Client: This site mixes acidic and basic side chains with a few greasy ones. How does an antibody suit them all? The target is a dinitrogenase iron-molybdenum cofactor biosynthesis domain-containing protein from Thermoanaerobacterium thermosaccharolyticum.

Target sequence: MSIRVAVASSDGKFINSHFGRTKSFLIFDVENKKYKFIEKRENNPACYFGEHTYEGMEKSIELISDCNAIIASRIGIGAATLLIKNGIHPYEVVGFINDVLDQFASKIDEKAII

Starting antibody Fv: VH: EVQLVESGGGLVQPGKSLKLSCEASGFTFSDSKMHWVRQAPGRGLESVAYIDFDGSSKKYADAVKGRFTVSRDNAKNLLFLQMNILKSEDTAMYYCARKHRGYLYWGQGTMVTVSS VL: DIQMTQSPSSLPASLGDRVTINCQASQDIRKFLNWYQQKPGKAPKLLIYYANRLGDGVPSRFSGSGSGRDSSFTISSLESEDIGSYYCQQYLESLRTFGPGTKLEIK

Here is the predicted structure of the unmutated complex.
Amino acid sequence: MSIRVAVASSDGKFINSHFGRTKSFLIFDVENKKYKFIEKRENNPACYFGEHTYEGMEKSIELISDCNAIIASRIGIGAATLLIKNGIHPYEVVGFINDVLDQFASKIDEKAII
Amino acid sequence: EVQLVESGGGLVQPGKSLKLSCEASGFTFSDSKMHWVRQAPGRGLESVAYIDFDGSSKKYADAVKGRFTVSRDNAKNLLFLQMNILKSEDTAMYYCARKHRGYLYWGQGTMVTVSS
Amino acid sequence: DIQMTQSPSSLPASLGDRVTINCQASQDIRKFLNWYQQKPGKAPKLLIYYANRLGDGVPSRFSGSGSGRDSSFTISSLESEDIGSYYCQQYLESLRTFGPGTKLEIK
Repeated sequence: MSIRVAVASSDGKFINSHFGRTKSFLIFDVENKKYKFIEKRENNPACYFGEHTYEGMEKSIELISDCNAIIASRIGIGAATLLIKNGIHPYEVVGFINDVLDQFASKIDEKAII
Repeated sequence: EVQLVESGGGLVQPGKSLKLSCEASGFTFSDSKMHWVRQAPGRGLESVAYIDFDGSSKKYADAVKGRFTVSRDNAKNLLFLQMNILKSEDTAMYYCARKHRGYLYWGQGTMVTVSS
Repeated sequence: DIQMTQSPSSLPASLGDRVTINCQASQDIRKFLNWYQQKPGKAPKLLIYYANRLGDGVPSRFSGSGSGRDSSFTISSLESEDIGSYYCQQYLESLRTFGPGTKLEIK
């Protein structure tokens, strides 16, 4: 039994990206209080200057629709609402990916998310 | 446990109408995007209709556009497919399907036979 | 609508064979592609999602690959329980479309 987690990061080390602006998601599986990197998924950000919001956001959510959780530095209220309706628990955290995932994996009840 | 139970199928004559129902349980129905998918005997799977969480967005396969209407009652956990002006090529097993994590979970289906 | 094709339409194979099924989309679907198995009289079952990710509880002999317009599905060593029909499905669009299916049969 594992929990799939998406992480919004610009450099692959630090969680500093807004959900709506990230160009990629790093995908991890969390199991037995440990985590494992799965893959990077390229994203077309929902927030361009001026022209799109909801269609881009829905594509980003579909891109991570197999995930139970998303970790980003910021997640707007509208995006958080849609994520929750899609079964994806939003978490706003800033920090190094390995530190954040260590804490996440050690504290999370896998059954409560799934 | 998650359950999707289709009903309302049967034998009908061409040009007539039929309404299918799907009763959902074991999950939050109002948070789920839903689909109807059909399969003619001995043939492949064909998407029929899509409906979002609250019914504000609906999509239909070209073969059924203008004849079929998908709807939902979130208070009763019901998904519907109204099928009008039925044709012999609409003969198929009709599946109710729930979107979960990017893929579909399927009911058992209800058979619709359109024949004179 | 995004049209999907599959080849072959019918695939006779022997137990232990490596089996490959191909799927092609009419346009770029990135990796928004699922593979389903359907046994006679049963509803379809998910095997592969996001082109190459194994569904929960699915045996590791099943795998998928591909992106863009071309995708493939492989069974590394065919077992008797693998007999049935296999369908690819795109989910780039809300109205999902399926390939016409591949019937996998024992020779």

Consultant: It has to balance charge against shape. Every structure and outcome here is computed, with no assay behind it. Numbering is sequential along each chain, and residues without a chain label belong to the target. We compare each mutant with the baseline, the best design so far.

Client: Can you tell me whether heavy-chain p.Arg101Glu damages the interface?

Consultant: Yes, predicted binding suffers badly. This CDR-H3 arginine rests against target Ser65 and Asp66 and hydrogen-bonds to the Asp66 backbone. With glutamate, no reliable complex emerges, perhaps because one acid now faces another.

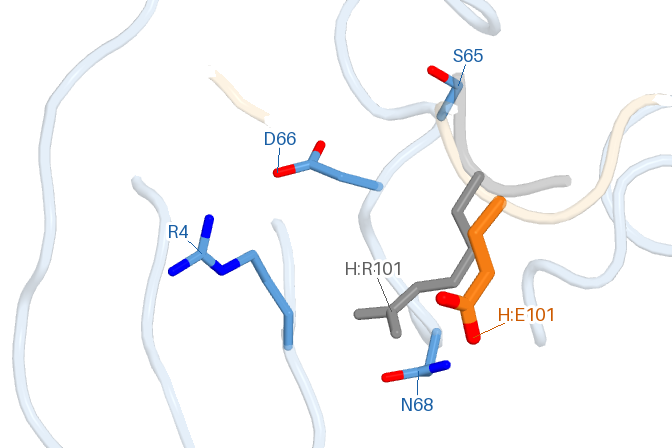
Heavy-chain p.Arg101Glu near target Ser65 and Asp66, with the old side chain gray, the new one orange and target residues blue. In every panel, a dashed line is a polar contact in that particular model; the discussion ignores those that don't recur across predictions.

Client: Is light-chain p.Phe32Tyr a stronger binder than the baseline, or a weaker one?

Consultant: A much weaker one, by prediction. The CDR-L1 phenylalanine lies against target Glu62 and Leu63, whereas tyrosine leaves the binding geometry uncertain. There may be no room for the added hydroxyl.

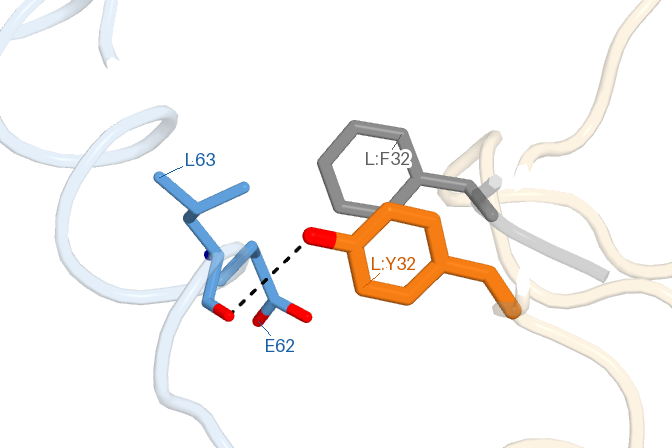
Light-chain p.Phe32Tyr beside target Glu62 and Leu63.

Client: Which direction does affinity move with light-chain p.Tyr50Leu?

Consultant: Upward, in the model. The CDR-L2 tyrosine touches target Arg41 and Leu63, while leucine keeps only Leu63. A compact hydrocarbon probably suits that greasy neighbor better. This becomes the baseline.

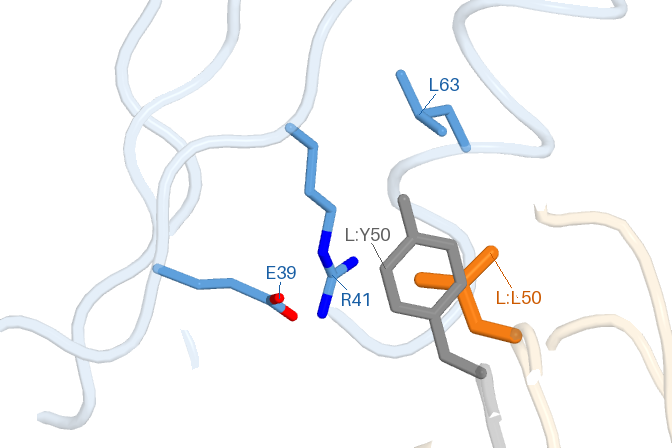
Light-chain p.Tyr50Leu with target Glu39, Arg41 and Leu63.

Client: How would heavy-chain p.Phe53Gln/light-chain p.Leu50Gln change engagement?

Consultant: It weakens predicted engagement. In CDR-H2, the ring's contact with target Lys85 dwindles to a graze of Lys85 and Asn86, and heavy-chain Lys99 loses its hydrogen bond to Asn86. Light-chain Gln50 trades nonpolar contact with Leu63 for hydrogen bonds to Arg41 and the Leu63 backbone. Those may not repay the lost packing, but neither substitution can be blamed alone.

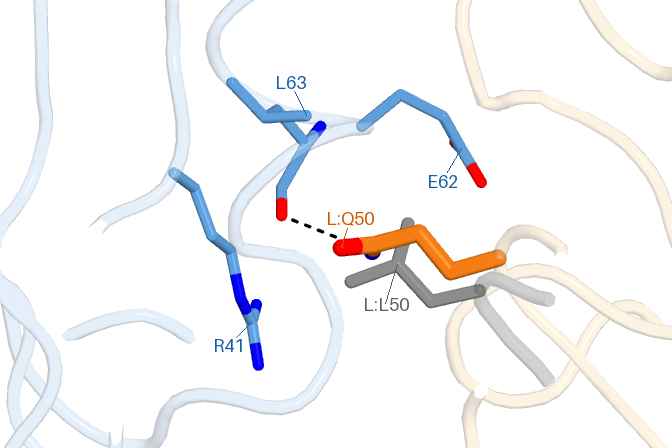
Light-chain p.Leu50Gln with target Arg41, Glu62 and Leu63.

Client: Does heavy-chain p.Ser30His harm the interface?

Consultant: No, binding likely holds. Serine and histidine alike only brush target Lys85, so this CDR-H1 position seems peripheral. The baseline keeps serine.

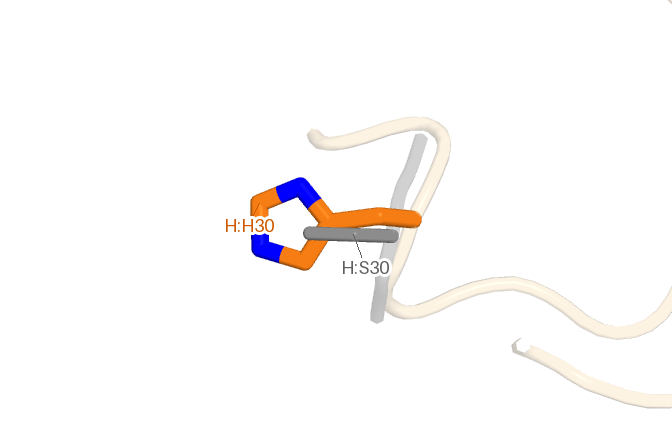
Heavy-chain p.Ser30His, with no target residue near enough to draw.

Client: Stronger or weaker, then, for light-chain p.Arg30Asp/p.Arg53Lys?

Consultant: Stronger, as modelled. In CDR-L1, arginine skims target Glu42, Asn43, Asn44 and Leu63, whereas aspartate settles against Tyr48. In CDR-L2, lysine keeps arginine's salt bridge to Glu39, remains near the like charges of Arg4 and Arg41, and adds contact with Asp66.

Light-chain Asp28 now hydrogen-bonds to Tyr48, light-chain Leu92 moves its packing from Lys59 to Tyr48, and light-chain Tyr91 gains a backbone hydrogen bond to Lys59. Gathering around Tyr48 may explain the gain, though the credit can't be divided. Both substitutions carry forward.

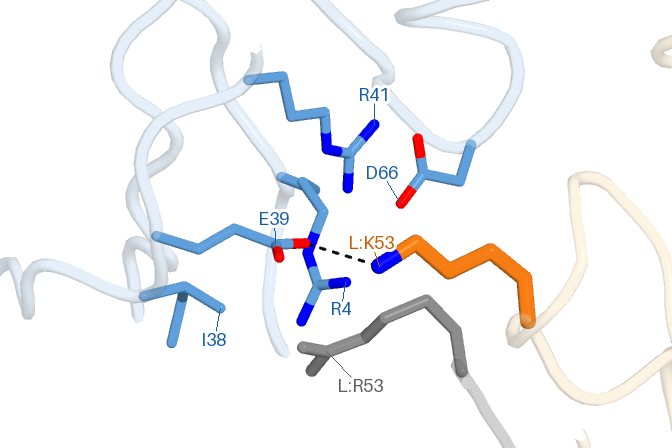
Light-chain p.Arg53Lys among target Arg4, Glu39, Arg41 and Asp66.

Client: Where does affinity go with light-chain p.Leu50Tyr?

Consultant: Sharply downward, the prediction says. Restoring tyrosine replaces leucine's contact with target Leu63, and the model finds no convincing arrangement. That again suggests the ring is too bulky here.

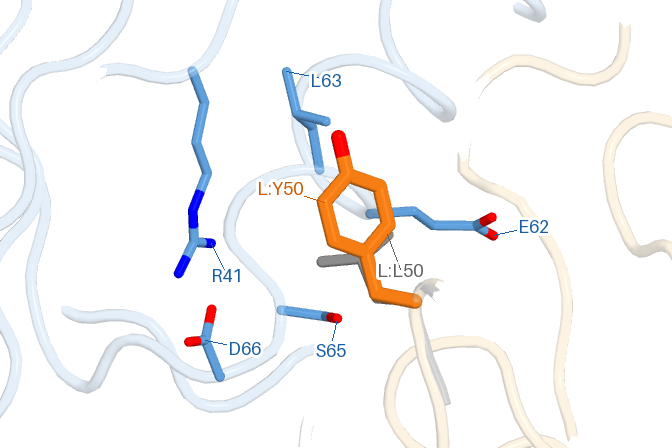
Light-chain p.Leu50Tyr, overlaid on the earlier pose, near target Arg41, Leu63 and Asp66.

Client: What does heavy-chain p.Arg101Glu do to engagement on this baseline?

Consultant: It greatly weakens computed engagement. Arginine now only grazes target Ser65, and glutamate actually sits against it, so those contacts don't explain the drop. Light-chain Lys53 also draws away from Arg4 and Asp66. Negative charge near Asp66 remains a plausible cause.

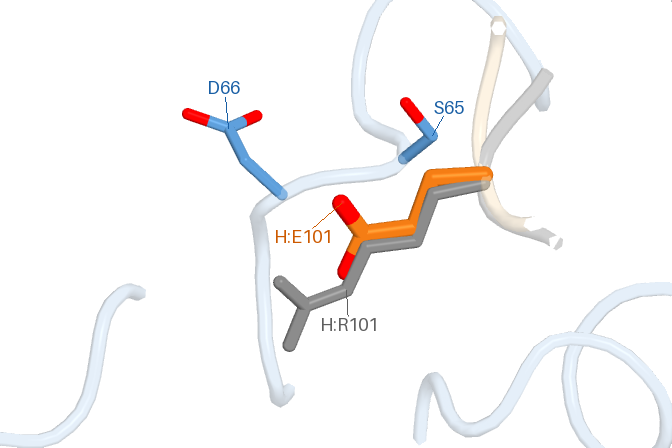
Heavy-chain p.Arg101Glu beside target Ser65 and Asp66.

Client: Would light-chain p.Phe32Leu damage the interface?

Consultant: Yes, binding likely suffers severely. Leucine touches target Lys59, Glu62 and Leu63, as phenylalanine does in this baseline, but the antibody shifts. New contacts, including a salt bridge from light-chain Arg96 to Glu62, come at the expense of the hydrogen bonds from light-chain Asp28 to Tyr48 and light-chain Tyr91 to Lys59. The flat ring seems to set a position that greasiness alone cannot hold.

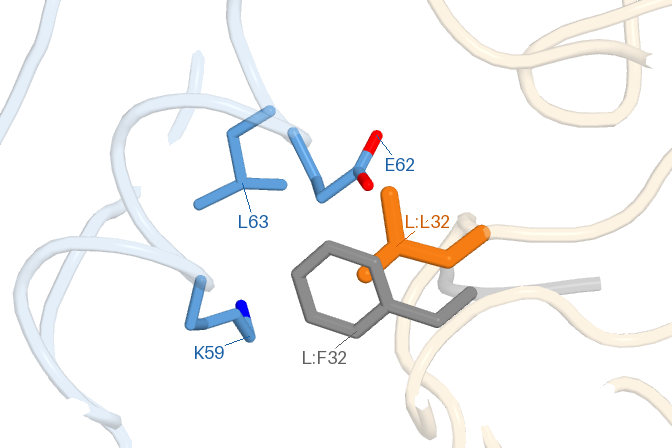
Light-chain p.Phe32Leu with target Lys59, Glu62 and Leu63.

Client: Which describes heavy-chain p.Lys33Ser/light-chain p.Phe32Glu better, stronger or weaker?

Consultant: Far weaker, by prediction, with no dependable placement on the target. The mutant removes both a CDR-H1 salt bridge to target Glu58 and the ring against Lys59, Glu62 and Leu63. Putting an acid beside Glu62 may add repulsion, but the substitutions' effects can't be separated.

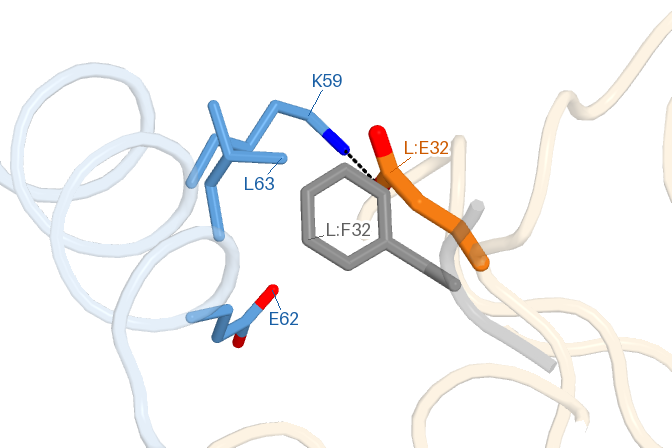
Light-chain p.Phe32Glu near target Lys59, Glu62 and Leu63.

Client: Which way does affinity move with heavy-chain p.Gly102Lys?

Consultant: Predicted affinity rises. This CDR-H3 glycine has no lasting target contact, while lysine reaches Asp66. The antibody repositions: heavy-chain His100 meets Asn86, heavy-chain Arg101 meets Gly87, and light-chain Lys31 hydrogen-bonds to the Glu42 backbone, while light-chain Lys53 leaves Arg4 and Asp66. A long, positive side chain plausibly suits this acidic loop, although no salt bridge to Asp66 appears. This is the new baseline.

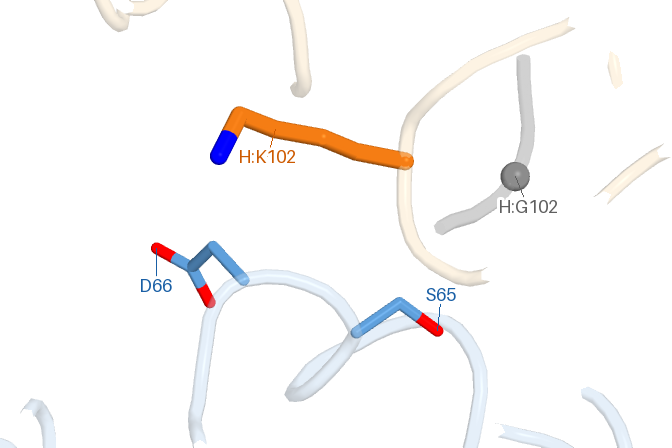
Heavy-chain p.Gly102Lys by target Ser65 and Asp66, with the old binder overlaid on the new pose.

Client: How would light-chain p.Phe32Asp alter engagement?

Consultant: Modelled engagement weakens greatly. Aspartate forms a salt bridge with target Lys59 but gives up the ring's packing against Lys59, Glu62 and Leu63. Despite gains at Arg4 and Glu39, light-chain Asp28 loses Tyr48 and heavy-chain His100 loses Asn86. A charge pair apparently can't replace the ring's fit.

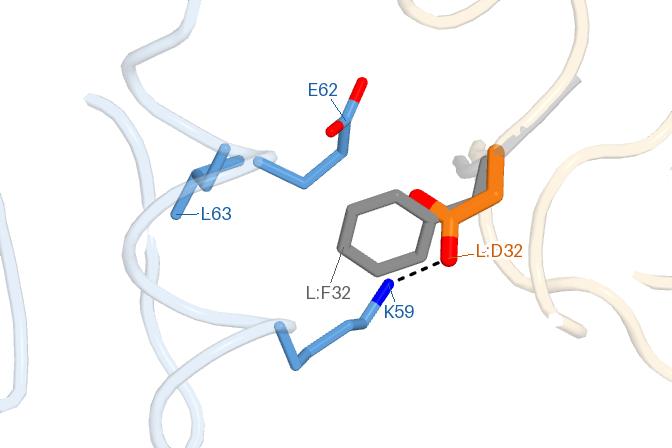
Light-chain p.Phe32Asp with target Lys59, Glu62 and Leu63.

Client: Is heavy-chain p.Phe53Trp damaging to the interface?

Consultant: No, binding is expected to hold. Both rings lie against target Leu82 and Lys85, so the extra bulk seems tolerated but unrewarded. Phenylalanine stays.

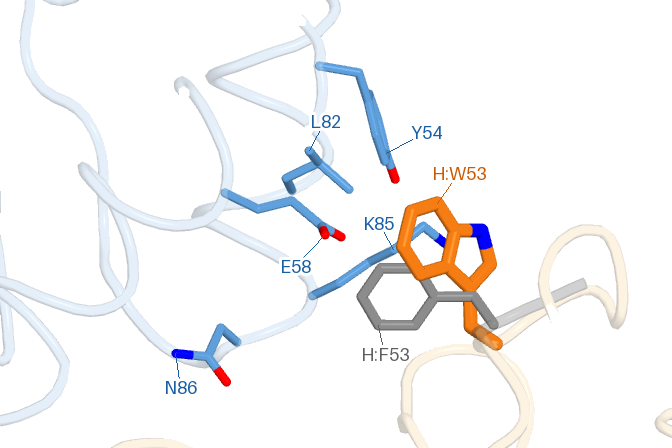
Heavy-chain p.Phe53Trp near target Leu82, Lys85 and Asn86.

Client: Does heavy-chain p.Lys99Leu/p.Arg101Tyr make a stronger binder or a weaker one?

Consultant: A far weaker one, as computed. In CDR-H3, leucine loses lysine's salt bridge to target Glu62 and hydrogen bond to Asn86. Tyrosine touches Ser65 and Asn86 but lacks arginine's hydrogen bonds to the Ser65 and Asp66 backbone. Neighboring heavy-chain packing against Lys85 and Asn86 also goes. The loop probably needs its positive hydrogen-bond donors, though this pair doesn't show which matters more.

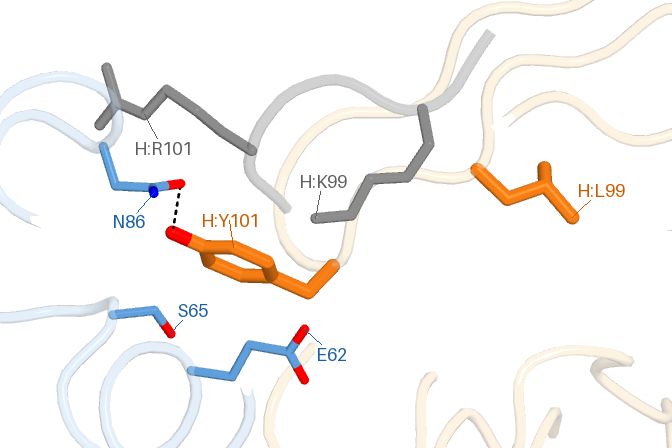
Heavy-chain p.Lys99Leu/p.Arg101Tyr near target Glu62, Ser65 and Asn86, with the old binder overlaid on the new pose.

Client: Where does heavy-chain p.Phe53Glu take affinity?

Consultant: Nowhere much, in the prediction. Glutamate abandons the packing against target Leu82 and Lys85 and sits near the like charge of Glu58, while heavy-chain Asp31 loses its salt bridge to Lys85. The contacts don't explain why this costs so little. The baseline is unchanged.

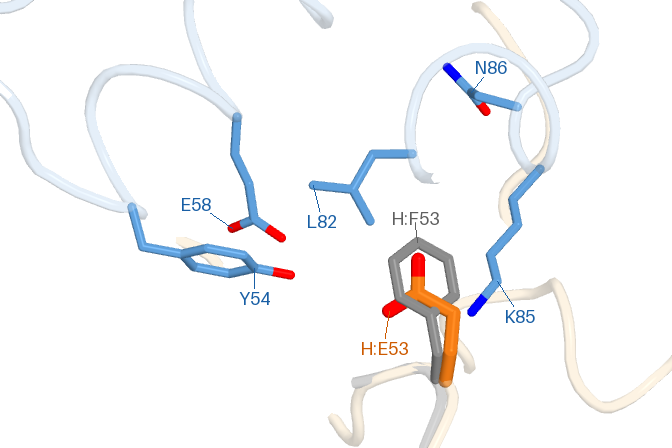
Heavy-chain p.Phe53Glu near target Glu58, Leu82 and Lys85.

Client: Which design is best overall?

Consultant: The one carrying light-chain p.Arg30Asp/p.Tyr50Leu/p.Arg53Lys and heavy-chain p.Gly102Lys. Its interface is confidently modelled, and its predicted binding is far better than the starting antibody's.

Final sequence: VH: EVQLVESGGGLVQPGKSLKLSCEASGFTFSDSKMHWVRQAPGRGLESVAYIDFDGSSKKYADAVKGRFTVSRDNAKNLLFLQMNILKSEDTAMYYCARKHRKYLYWGQGTMVTVSS VL: DIQMTQSPSSLPASLGDRVTINCQASQDIDKFLNWYQQKPGKAPKLLIYLANKLGDGVPSRFSGSGSGRDSSFTISSLESEDIGSYYCQQYLESLRTFGPGTKLEIK

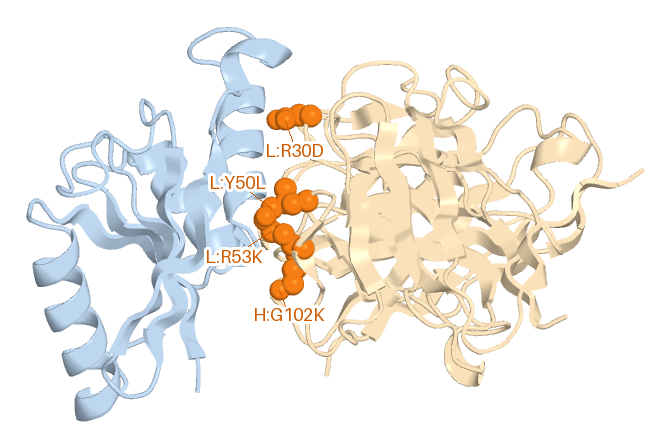
The whole final complex, with the target pale blue, the binder pale orange and side chains that differ from the start as orange spheres.

Client: So what does this target want from a binder?

Consultant: The predictions favor closely fitted nonpolar side chains around target Leu63: phenylalanine at light-chain 32 and leucine at light-chain 50. They also favor a positive CDR-H3, with heavy-chain Lys99 facing Glu62, and heavy-chain Arg101 and Lys102 along the Ser65 and Asp66 loop.

Light-chain Asp30 and Lys53 are favored as a pair, meeting Tyr48 and Glu39 respectively. Heavy-chain Lys33 bridges to Glu58, though its own worth is unresolved. Heavy-chain 30 and 53 look permissive.

The predictions argue against an acid at heavy-chain 101, stripping both original positive charges from CDR-H3, tyrosine at light-chain 50, and replacing light-chain Phe32, even with a close relative or a residue that gains a salt bridge.